Interviewer: The site on this mitochondrial transcription termination factor family protein from asterids mixes exposed aromatic rings, backbone polar groups and charged side chains. How does one small binder satisfy all three?

The target sequence is MTSSNRFRQIVEKVEKIGFNPSATTFVTAVHALSAMTKSTWETKVDVYKKWGWTDDEILLAFKKYPWCMTVSENKINRVMEFLVNKMGLESSLVASRPKLVSLSLEKRTVPRCAVYQVLLSKGLIKSNAISLMTLLVSPEKRFIEKIVNRYKDEAPELLKLSTEKLDLSN

The starting minibinder, 81 residues long, is MDEELEELIEELAEQIRKKLRREWKEVRRHMKNPDDDDEDPDFDPAKKFKISSKELDEQIEYLVERRLRYIIKQLRERLKQ

Predicted structure:
């Protein structure tokens, strides 16, 4: 009964935020909010604001990928530090693809950024922040087929590089 | 009298119920981190729901009602009835 009342209040809140009741993200948002307290939510908002996200960007990011609000503070900081300060992405652009915050830094984001940098250095692609973000969120099969295999004649080292765990201490 | 409408609503409710059960399974699969990094120590799918089968069914039926209401509203607006 208490949990049933809380569940219904969460559903009503998700509706008021403006999620489409027929969309799969609706159920995702309900579960994301169910996993958090008001205090935890406020803490996550403060973390994203430290990185320069506005209230509107945070709300839109939640609508796009509700799980971004359940990522730990430490994980958010490590990912944003790498993407913004090491890779030079604008923070607001990262906010437009909130799934980026949840991806494995050591197993996916760093190795794929290394692949991207090799392709740039060889002149095989042009620098493009949107293309980088798309490359990062792509499923493994698609990434291997579209990037690693596509350029294997010009850059045969990509497969090993894409699976290598790189040092983040720099 | 309104047997046809009742049958349509019940068919829609059953379709919605099946879709919601699939979406619920998808949420549980995501909580096991299908595309997310297990390296996040505070992302804890085990802290997710310890929910009885009865409570799950009640939540699904509540969501069926909300989605039906939304669909009926959309249809009414398109038909201008």
């Amino acid at each position: 009964m208490t949990s049933s009342n809380r569940f219904r209040q969460i559903v009503e809140k998700v509706e008021k935020i403006g999620f489409n009741p027929s969309a799969t993200t609706f159920v995702t948002a309900v579960h994301a909010l169910s996993a958090m307290t008001k205090s935890t939510w406020e803490t996550k908002v403060d973390v994203y604001k430290k990185w320069g996200w506005t209230d509107d960007e945070i709300l839109l990011a939640f609508k796009k990928y509700p799980w971004c609000m359940t990522v730990s503070e430490n994980k958010i900081n490590r990912v944003m530090e790498f993407l913004v300060n090491k890779m030079g992405l604008e923070s607001s652009l990262v906010a437009s693809r909130p799934k980026l915050v949840s991806l494995s830094l050591e197993k996916r984001t760093v190795p794929r950024c290394a692949v991207y940098q090799v392709l740039l250095s060889k002149g095989l692609i042009k620098s493009n922040a949107i293309s980088l973000m798309t490359l990062l969120v792509s499923p493994e099969k698609r990434f291997i087929e579209k990037i690693v295999n596509r350029y294997k004649d010009e850059a045969p080292e990509l497969l090993k590089l894409s699976t290598e765990k790189l040092d983040l201490s720099n | 009298m309104d047997e046809e409408l009742e049958e349509l609503i019940e068919e829609l409710a059953e379709q919605i119920r099946k879709k919601l059960r699939r979406e619920w399974k998808e949420v549980r699969r995501h909580m096991k981190n299908p595309d997310d990094d297990d390296e996040d120590p505070d992302f804890d799918p085990a802290k997710k729901f310890k929910i009885s089968s009865k409570e799950l069914d009640e939540q699904i039926e509540y969501l069926v009602e909300r989605r039906l209401r939304y669909i009926i509203k959309q249809l009414r607006e398109r038909l201008k009835q």

Designer: It spreads the work. Binder helix 1 lies against target V27, H31 and W67, helix 3 covers target F7, V11 and P21, and an acidic loop approaches target K75 and K99. Every structure and binding outcome here is computed rather than measured.

Interviewer: Call the best design so far the parent; replacements always name binder residues. E39 lies against target E106, a like charge. What does E39→D do?

Designer: Predicted binding is about the same, so the parent stays. D39 forms salt bridges with target K75 and R78 but remains near target E106, whose repulsion may offset the gain.

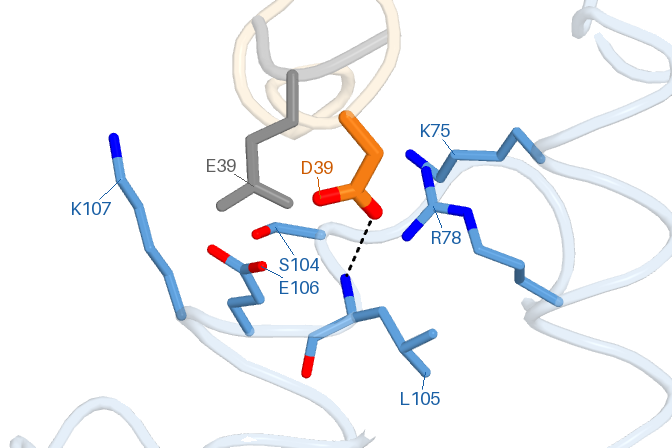
E39→D is shown with the old side chain gray, the new one orange, and target residues including K75, R78 and E106 blue. The close-ups each come from a single predicted structure, whose polar contacts are dashed; some don't hold up in repeat predictions, and the text doesn't count them.

Interviewer: Consider V27→Y, H30→R, D36→A and R67→Y together. Binder V27 touches target H31 and W67, H30 hydrogen-bonds to that tryptophan, D36 grazes target S102, and R67 bonds to the backbone of target P21.

Designer: This mutant ranks lower. The binder shifts, and although R30 and Y67 stay in contact, both lose their predecessors' hydrogen bonds. That may contribute, but no single replacement can be blamed.

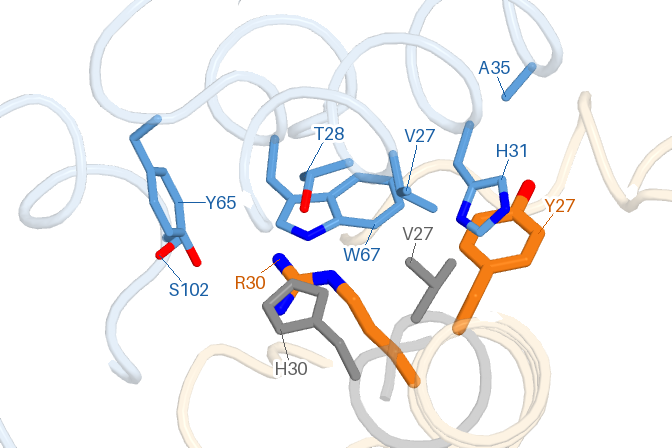
V27→Y and H30→R are shown with target H31, Y65 and W67.

Interviewer: In helix 1, L20 only brushes target V27. What about L20→K?

Designer: Predicted binding is weaker. K20 hydrogen-bonds to the backbone of target P21, but the binder moves and its D40 leaves target S72. The new bond may come at the expense of the fit elsewhere.

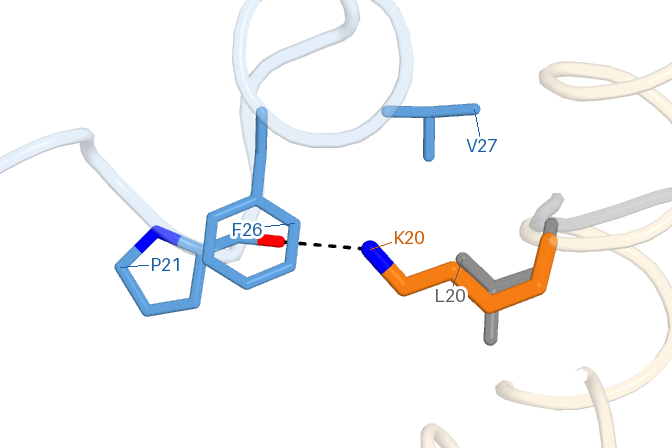
L20→K is shown with target P21, F26 and V27.

Interviewer: And V27→I, where the valine rests on target H31 and W67?

Designer: The ranking hardly moves, and the replacement is not kept. I27 holds both contacts and reaches target V27, which binder E23 stops touching. The extra carbon seems to be accommodated without a net gain.

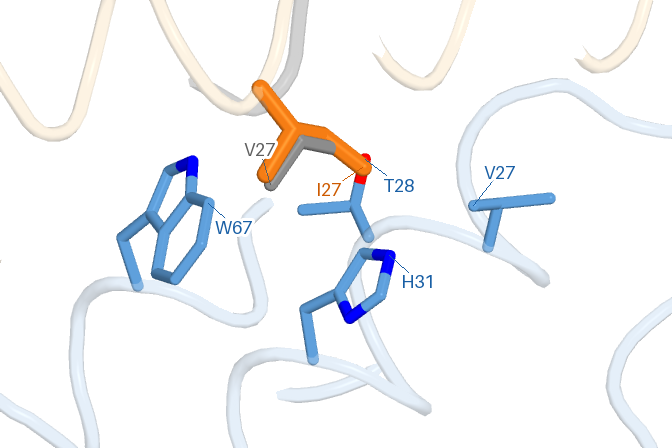
V27→I is shown with target V27, T28, H31 and W67.

Interviewer: R67, in helix 3, bonds to the target's P21 backbone and leans on its S22. How does R67→I fare?

Designer: It is disfavored by the calculation. I67 touches target P21, but a hydrocarbon side chain cannot donate a hydrogen bond to a backbone carbonyl, a likely part of the cost.

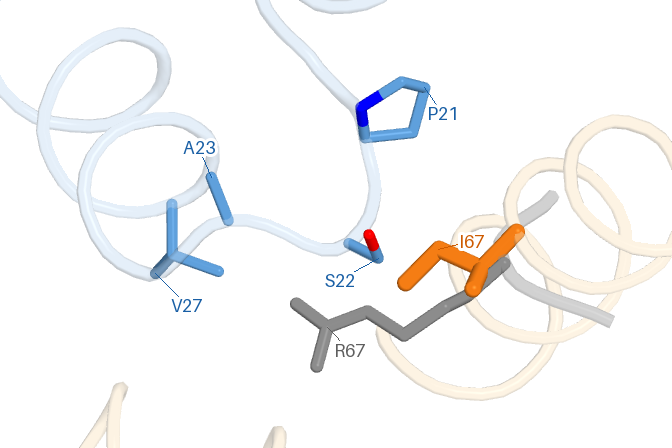
R67→I is shown with target P21, S22 and A23.

Interviewer: In the loop, D40 hydrogen-bonds to target S72 and touches target K75. What happens with D40→N?

Designer: Predicted affinity is essentially unchanged, and the parent stays. N40 has no lasting contact with the target, which suggests that the aspartate's bonds add little here, perhaps because water competes for them.

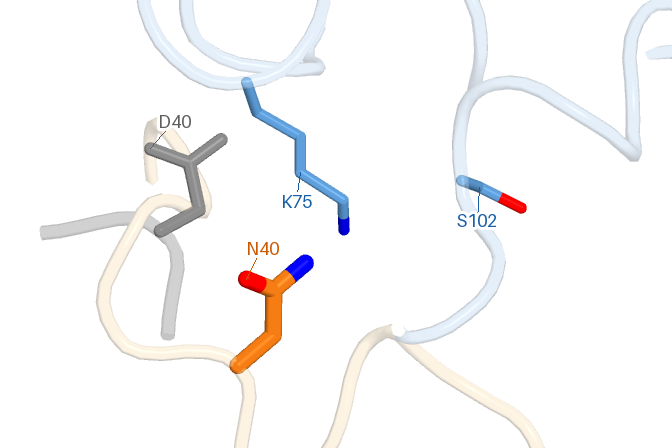
D40→N is shown with target K75 and S102, the old binder laid onto the new pose.

Interviewer: Take V27→S, D35→V, D36→Y and R66→N. Binder V27 meets target H31 and W67, D36 skims target S102, and D35 and R66 form salt bridges with target K99 and E15, respectively.

Designer: The mutant ranks about level and is not carried forward. S27 hydrogen-bonds to target H31, V35 touches target L103, Y36 lies against target S104 and R108, and N66 hydrogen-bonds to target E15. These contacts may compensate for the lost salt bridges.

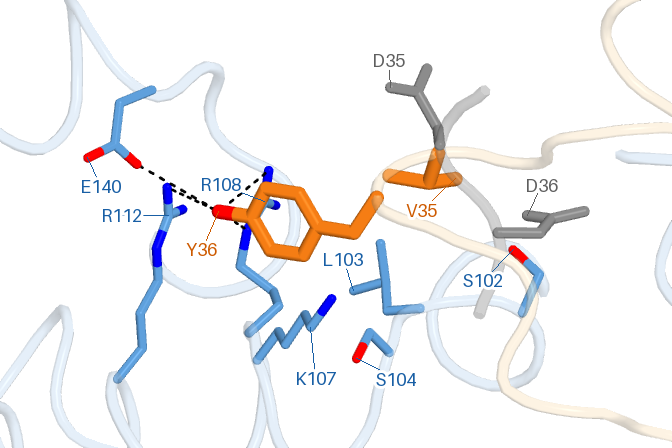
D36→Y and D35→V are shown with target L103, S104 and R108, the old binder laid onto the new pose.

Interviewer: What of E39→P, Q59→E, R67→K and Y70→F? E39 sits by target E106, Q59 on target F7, and both R67 and Y70 at target P21.

Designer: Predicted affinity is lower. E59 keeps its contact, K67 retains the backbone bond, and F70 spreads over target N20, P21 and S22, while P39 only grazes target S72. The binder shifts. Proline might constrain the loop, but its effect is not isolated.

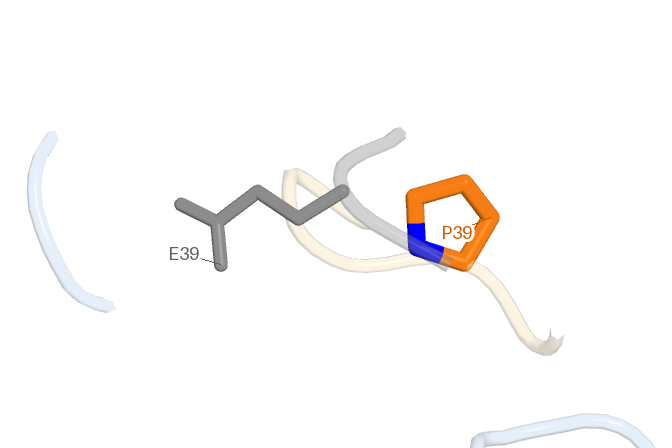
E39→P is shown with the old binder laid onto the new pose and no target residue near enough to draw.

Interviewer: Suppose the arginine that bonds to target P21 becomes aromatic, with R67→F alone.

Designer: That ranks lower. F67 covers target P21 and S22 without the hydrogen bond. As with isoleucine, nonpolar contact appears to be a poor substitute for arginine's long reach and polar tip.

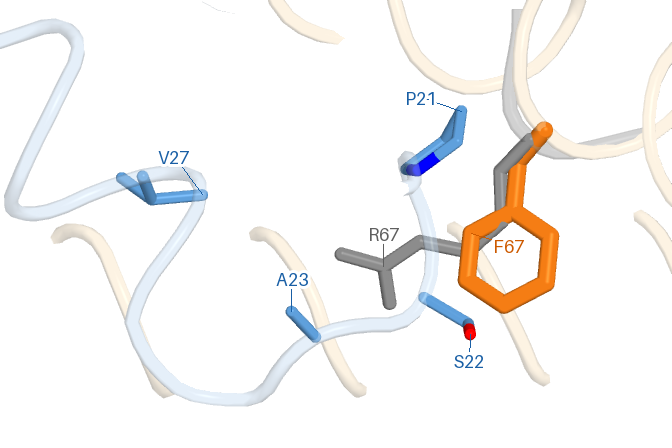
R67→F is shown with target P21, S22 and A23.

Interviewer: L63, in helix 3, sits against target F7 and V11. Does L63→I matter?

Designer: The calculation has no clear preference, so leucine stays. I63 touches the same pair, suggesting that this hydrophobic patch accepts either branching pattern.

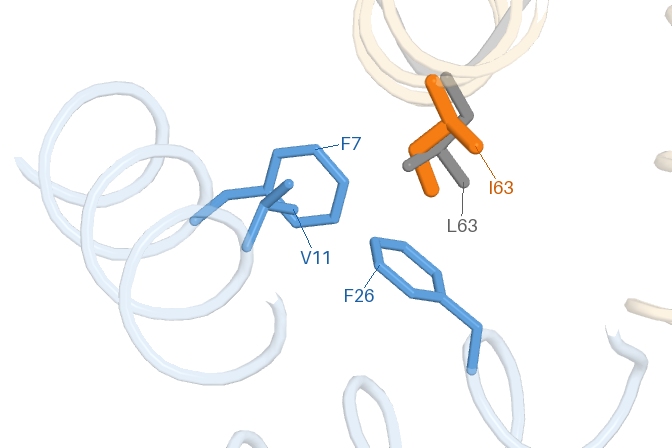
L63→I is shown with target F7, V11 and F26.

Interviewer: H30, in helix 1, lies on target W67 and hydrogen-bonds to it. What does H30→G give?

Designer: Predicted binding is stronger, and this becomes the parent. G30 makes no steady contact, but binder E23 gains a hydrogen bond to target T24, W24 reaches target F7, and binder V27 meets target V27. Removing histidine may let the helix settle more closely, though that need not mean the position must be small.

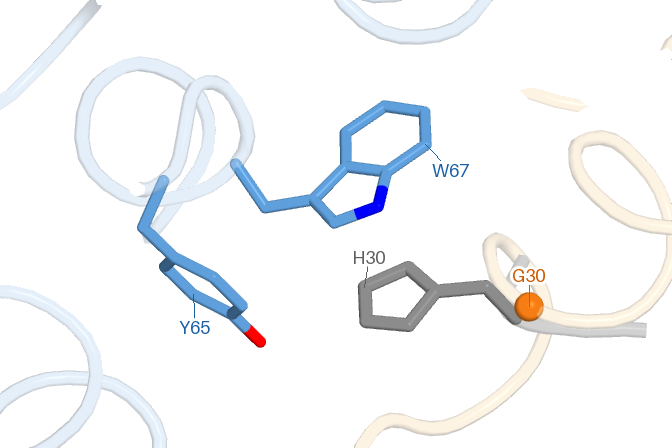
H30→G is shown with target Y65 and W67.

Interviewer: In this parent, D35 pairs with target R108, D38 has no steady partner, F49 touches target S34, and Q59 touches target F7. What about D35→W, D38→W, F49→A and Q59→V?

Designer: The calculation disfavors them. Neither tryptophan finds a firm seat, and A49 scarcely reaches the target. V59 stays on target F7, but binder W24 and L63 lose that ring. Poorer hydrophobic packing is a plausible cause for the group as a whole.

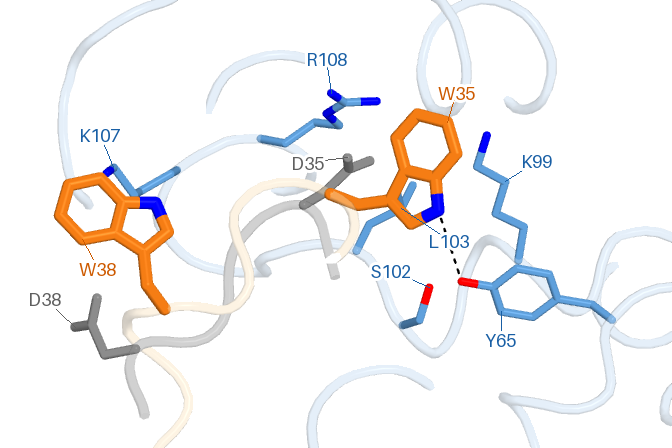
D38→W and D35→W are shown with target K99, L103 and R108.

Interviewer: E39 now has no lasting target contact. How does E39→D do in this background?

Designer: Predicted binding is little changed, so glutamate remains. D39 hydrogen-bonds to target S104 but also approaches target E106, and the attraction and repulsion may cancel.

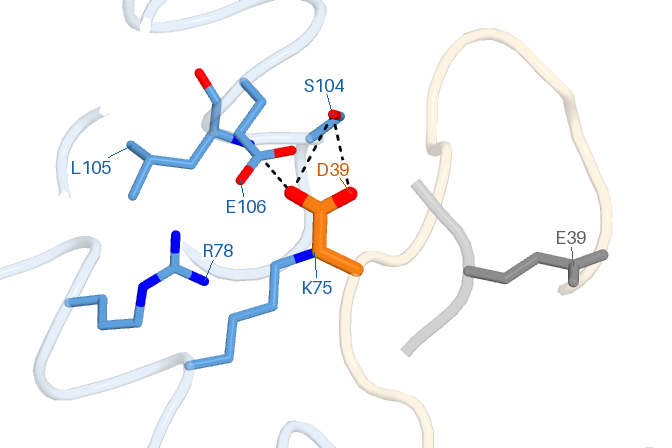
E39→D is shown with target S104 and E106, the old binder laid onto the new pose.

Interviewer: Consider E23→D, D36→N, Y62→K and Y70→L. E23 bonds to target T24, D36 touches target L103, Y62 covers target F7, R8 and V11, and Y70 rests on target P21 and S22.

Designer: This mutant ranks far lower. It cannot be placed reliably on the target, so there are no new contacts to interpret. Removing aromatic surface and putting lysine near target R8 could both hurt, but that is conjecture.

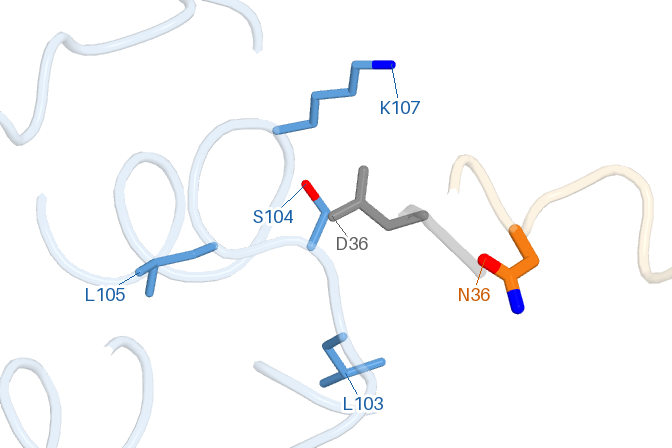
D36→N is shown with target L103, S104 and L105, the mutant laid onto the parent's pose.

Interviewer: And V27→F, D35→N, D37→L and D38→S? Binder V27 nestles among target V27, T28, H31 and W67, D35 pairs with target R108, and D37 and D38 lack steady partners.

Designer: Predicted binding is weaker, and the binder shifts. F27 keeps only target H31 and W67, N35 loses the salt bridge, L37 touches target S102, and S38 stays free. The ring may be too bulky, as tyrosine there also accompanies a shift, but neither appears alone.

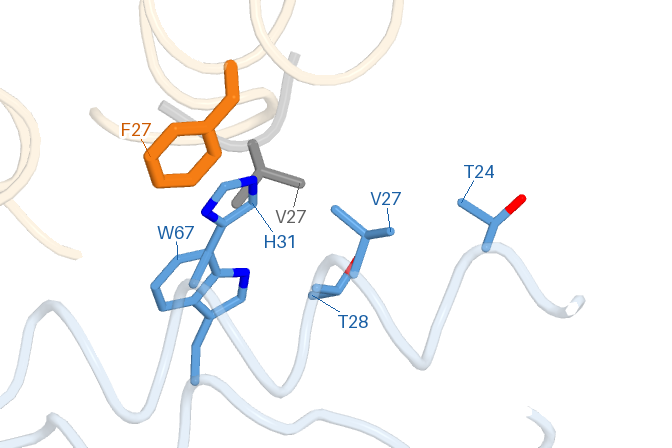
V27→F is shown with target V27, T28, H31 and W67.

Interviewer: E55, in helix 3, hydrogen-bonds to target S3. What does the charge reversal E55→K do?

Designer: Predicted affinity stays about the same, and the parent is retained. K55 also bonds to target S3. A serine hydroxyl can donate or accept, which probably explains why either charge serves.

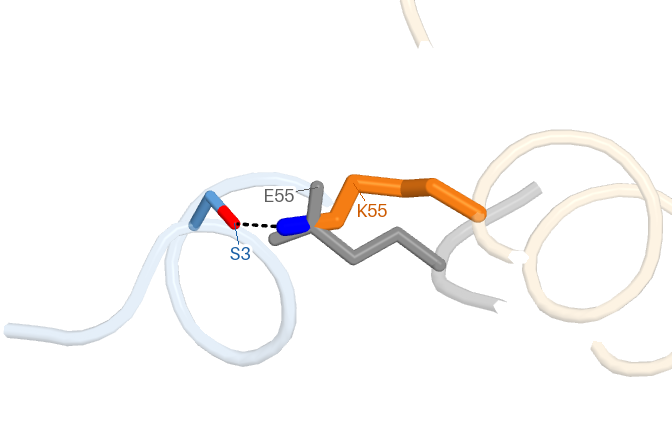
E55→K is shown with target S3.

Interviewer: Take D36→I, D37→E, F49→L and R67→K. D36 touches target L103, D37 has no regular contact, F49 meets target S34, and R67 engages target P21 and S22.

Designer: Predicted affinity is much lower. I36 and E37 only skim the target around its S102, L49 touches target H31 and S34, and K67 keeps the backbone bond. Binder E23 loses its bond to target T24, W24 leaves target F7, and E39 nears target E106. These changes may contribute, but they do not fully explain so large a drop.

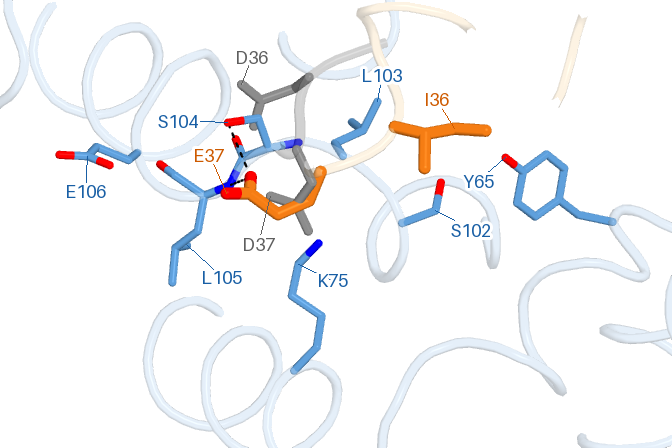
D36→I and D37→E are shown with target Y65, S102 and S104, the old binder laid onto the new pose.

Interviewer: What about V27→I, G30→F, D38→L and D40→E? Binder V27 contacts target V27, T28, H31 and W67, G30 and D38 have no steady partners, and D40 brushes target S72.

Designer: The combination is favored by the calculation and becomes the parent. I27 keeps the valine's contacts, while F30 and L38 join it on target W67. E40 makes a backbone hydrogen bond with target S72 and a salt bridge with target R78, and binder D37 pairs with target K99. Burying the tryptophan and anchoring the loop probably help, though no single replacement can take the credit.

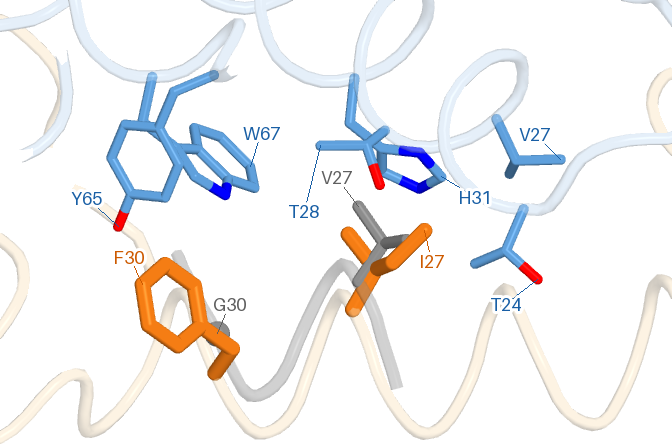
V27→I and G30→F are shown with target V27, T28, H31 and W67.

Interviewer: Which design is best overall?

Designer: That one, which ranks far higher than the start. It carries V27→I, D38→L, D40→E and, by way of glycine, H30→F.

Its sequence is MDEELEELIEELAEQIRKKLRREWKEIRRFMKNPDDDLEEPDFDPAKKFKISSKELDEQIEYLVERRLRYIIKQLRERLKQ

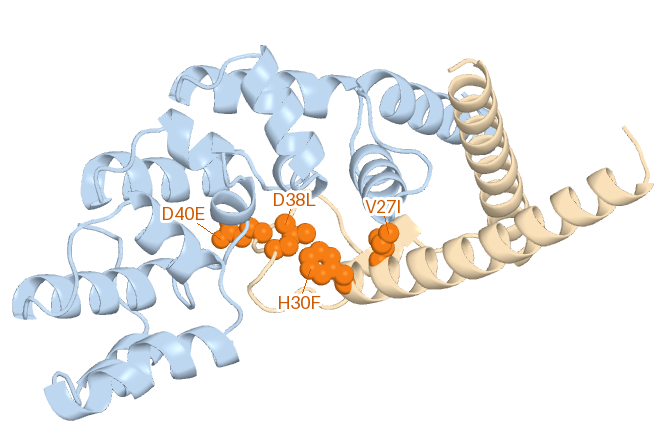
The whole final complex is shown with the target pale blue, the binder pale orange, and side chains that differ from the start as orange spheres.

Interviewer: So what does this target want from a binder?

Designer: The predictions favor nonpolar cover for its aromatic rings. Binder I27, F30, M31, L38 and F43 surround target W67, W24 spans target F7 and H31, and Y62 and L63 cover target F7 and V11. Isoleucine also serves at binder position 63.

They also favor well-placed polar groups. Binder R67 bonds to the target's P21 backbone, E23 bonds to target T24, and the acids D37, E39 and E40 pair with target K99, K75 and R78, respectively, while the loop's backbone bonds to the target's. Binder position 55 tolerates either charge.

The clearest things to avoid are nonpolar replacements at binder position 67 and lysine at 20, each disfavored alone. Aromatic rings at binder position 27, and the loss of those at 49, 62 and 70, are suspect only from combined replacements. Above all, the predictions favor contacts that fit together across the site, since a new bond by itself often brings no gain.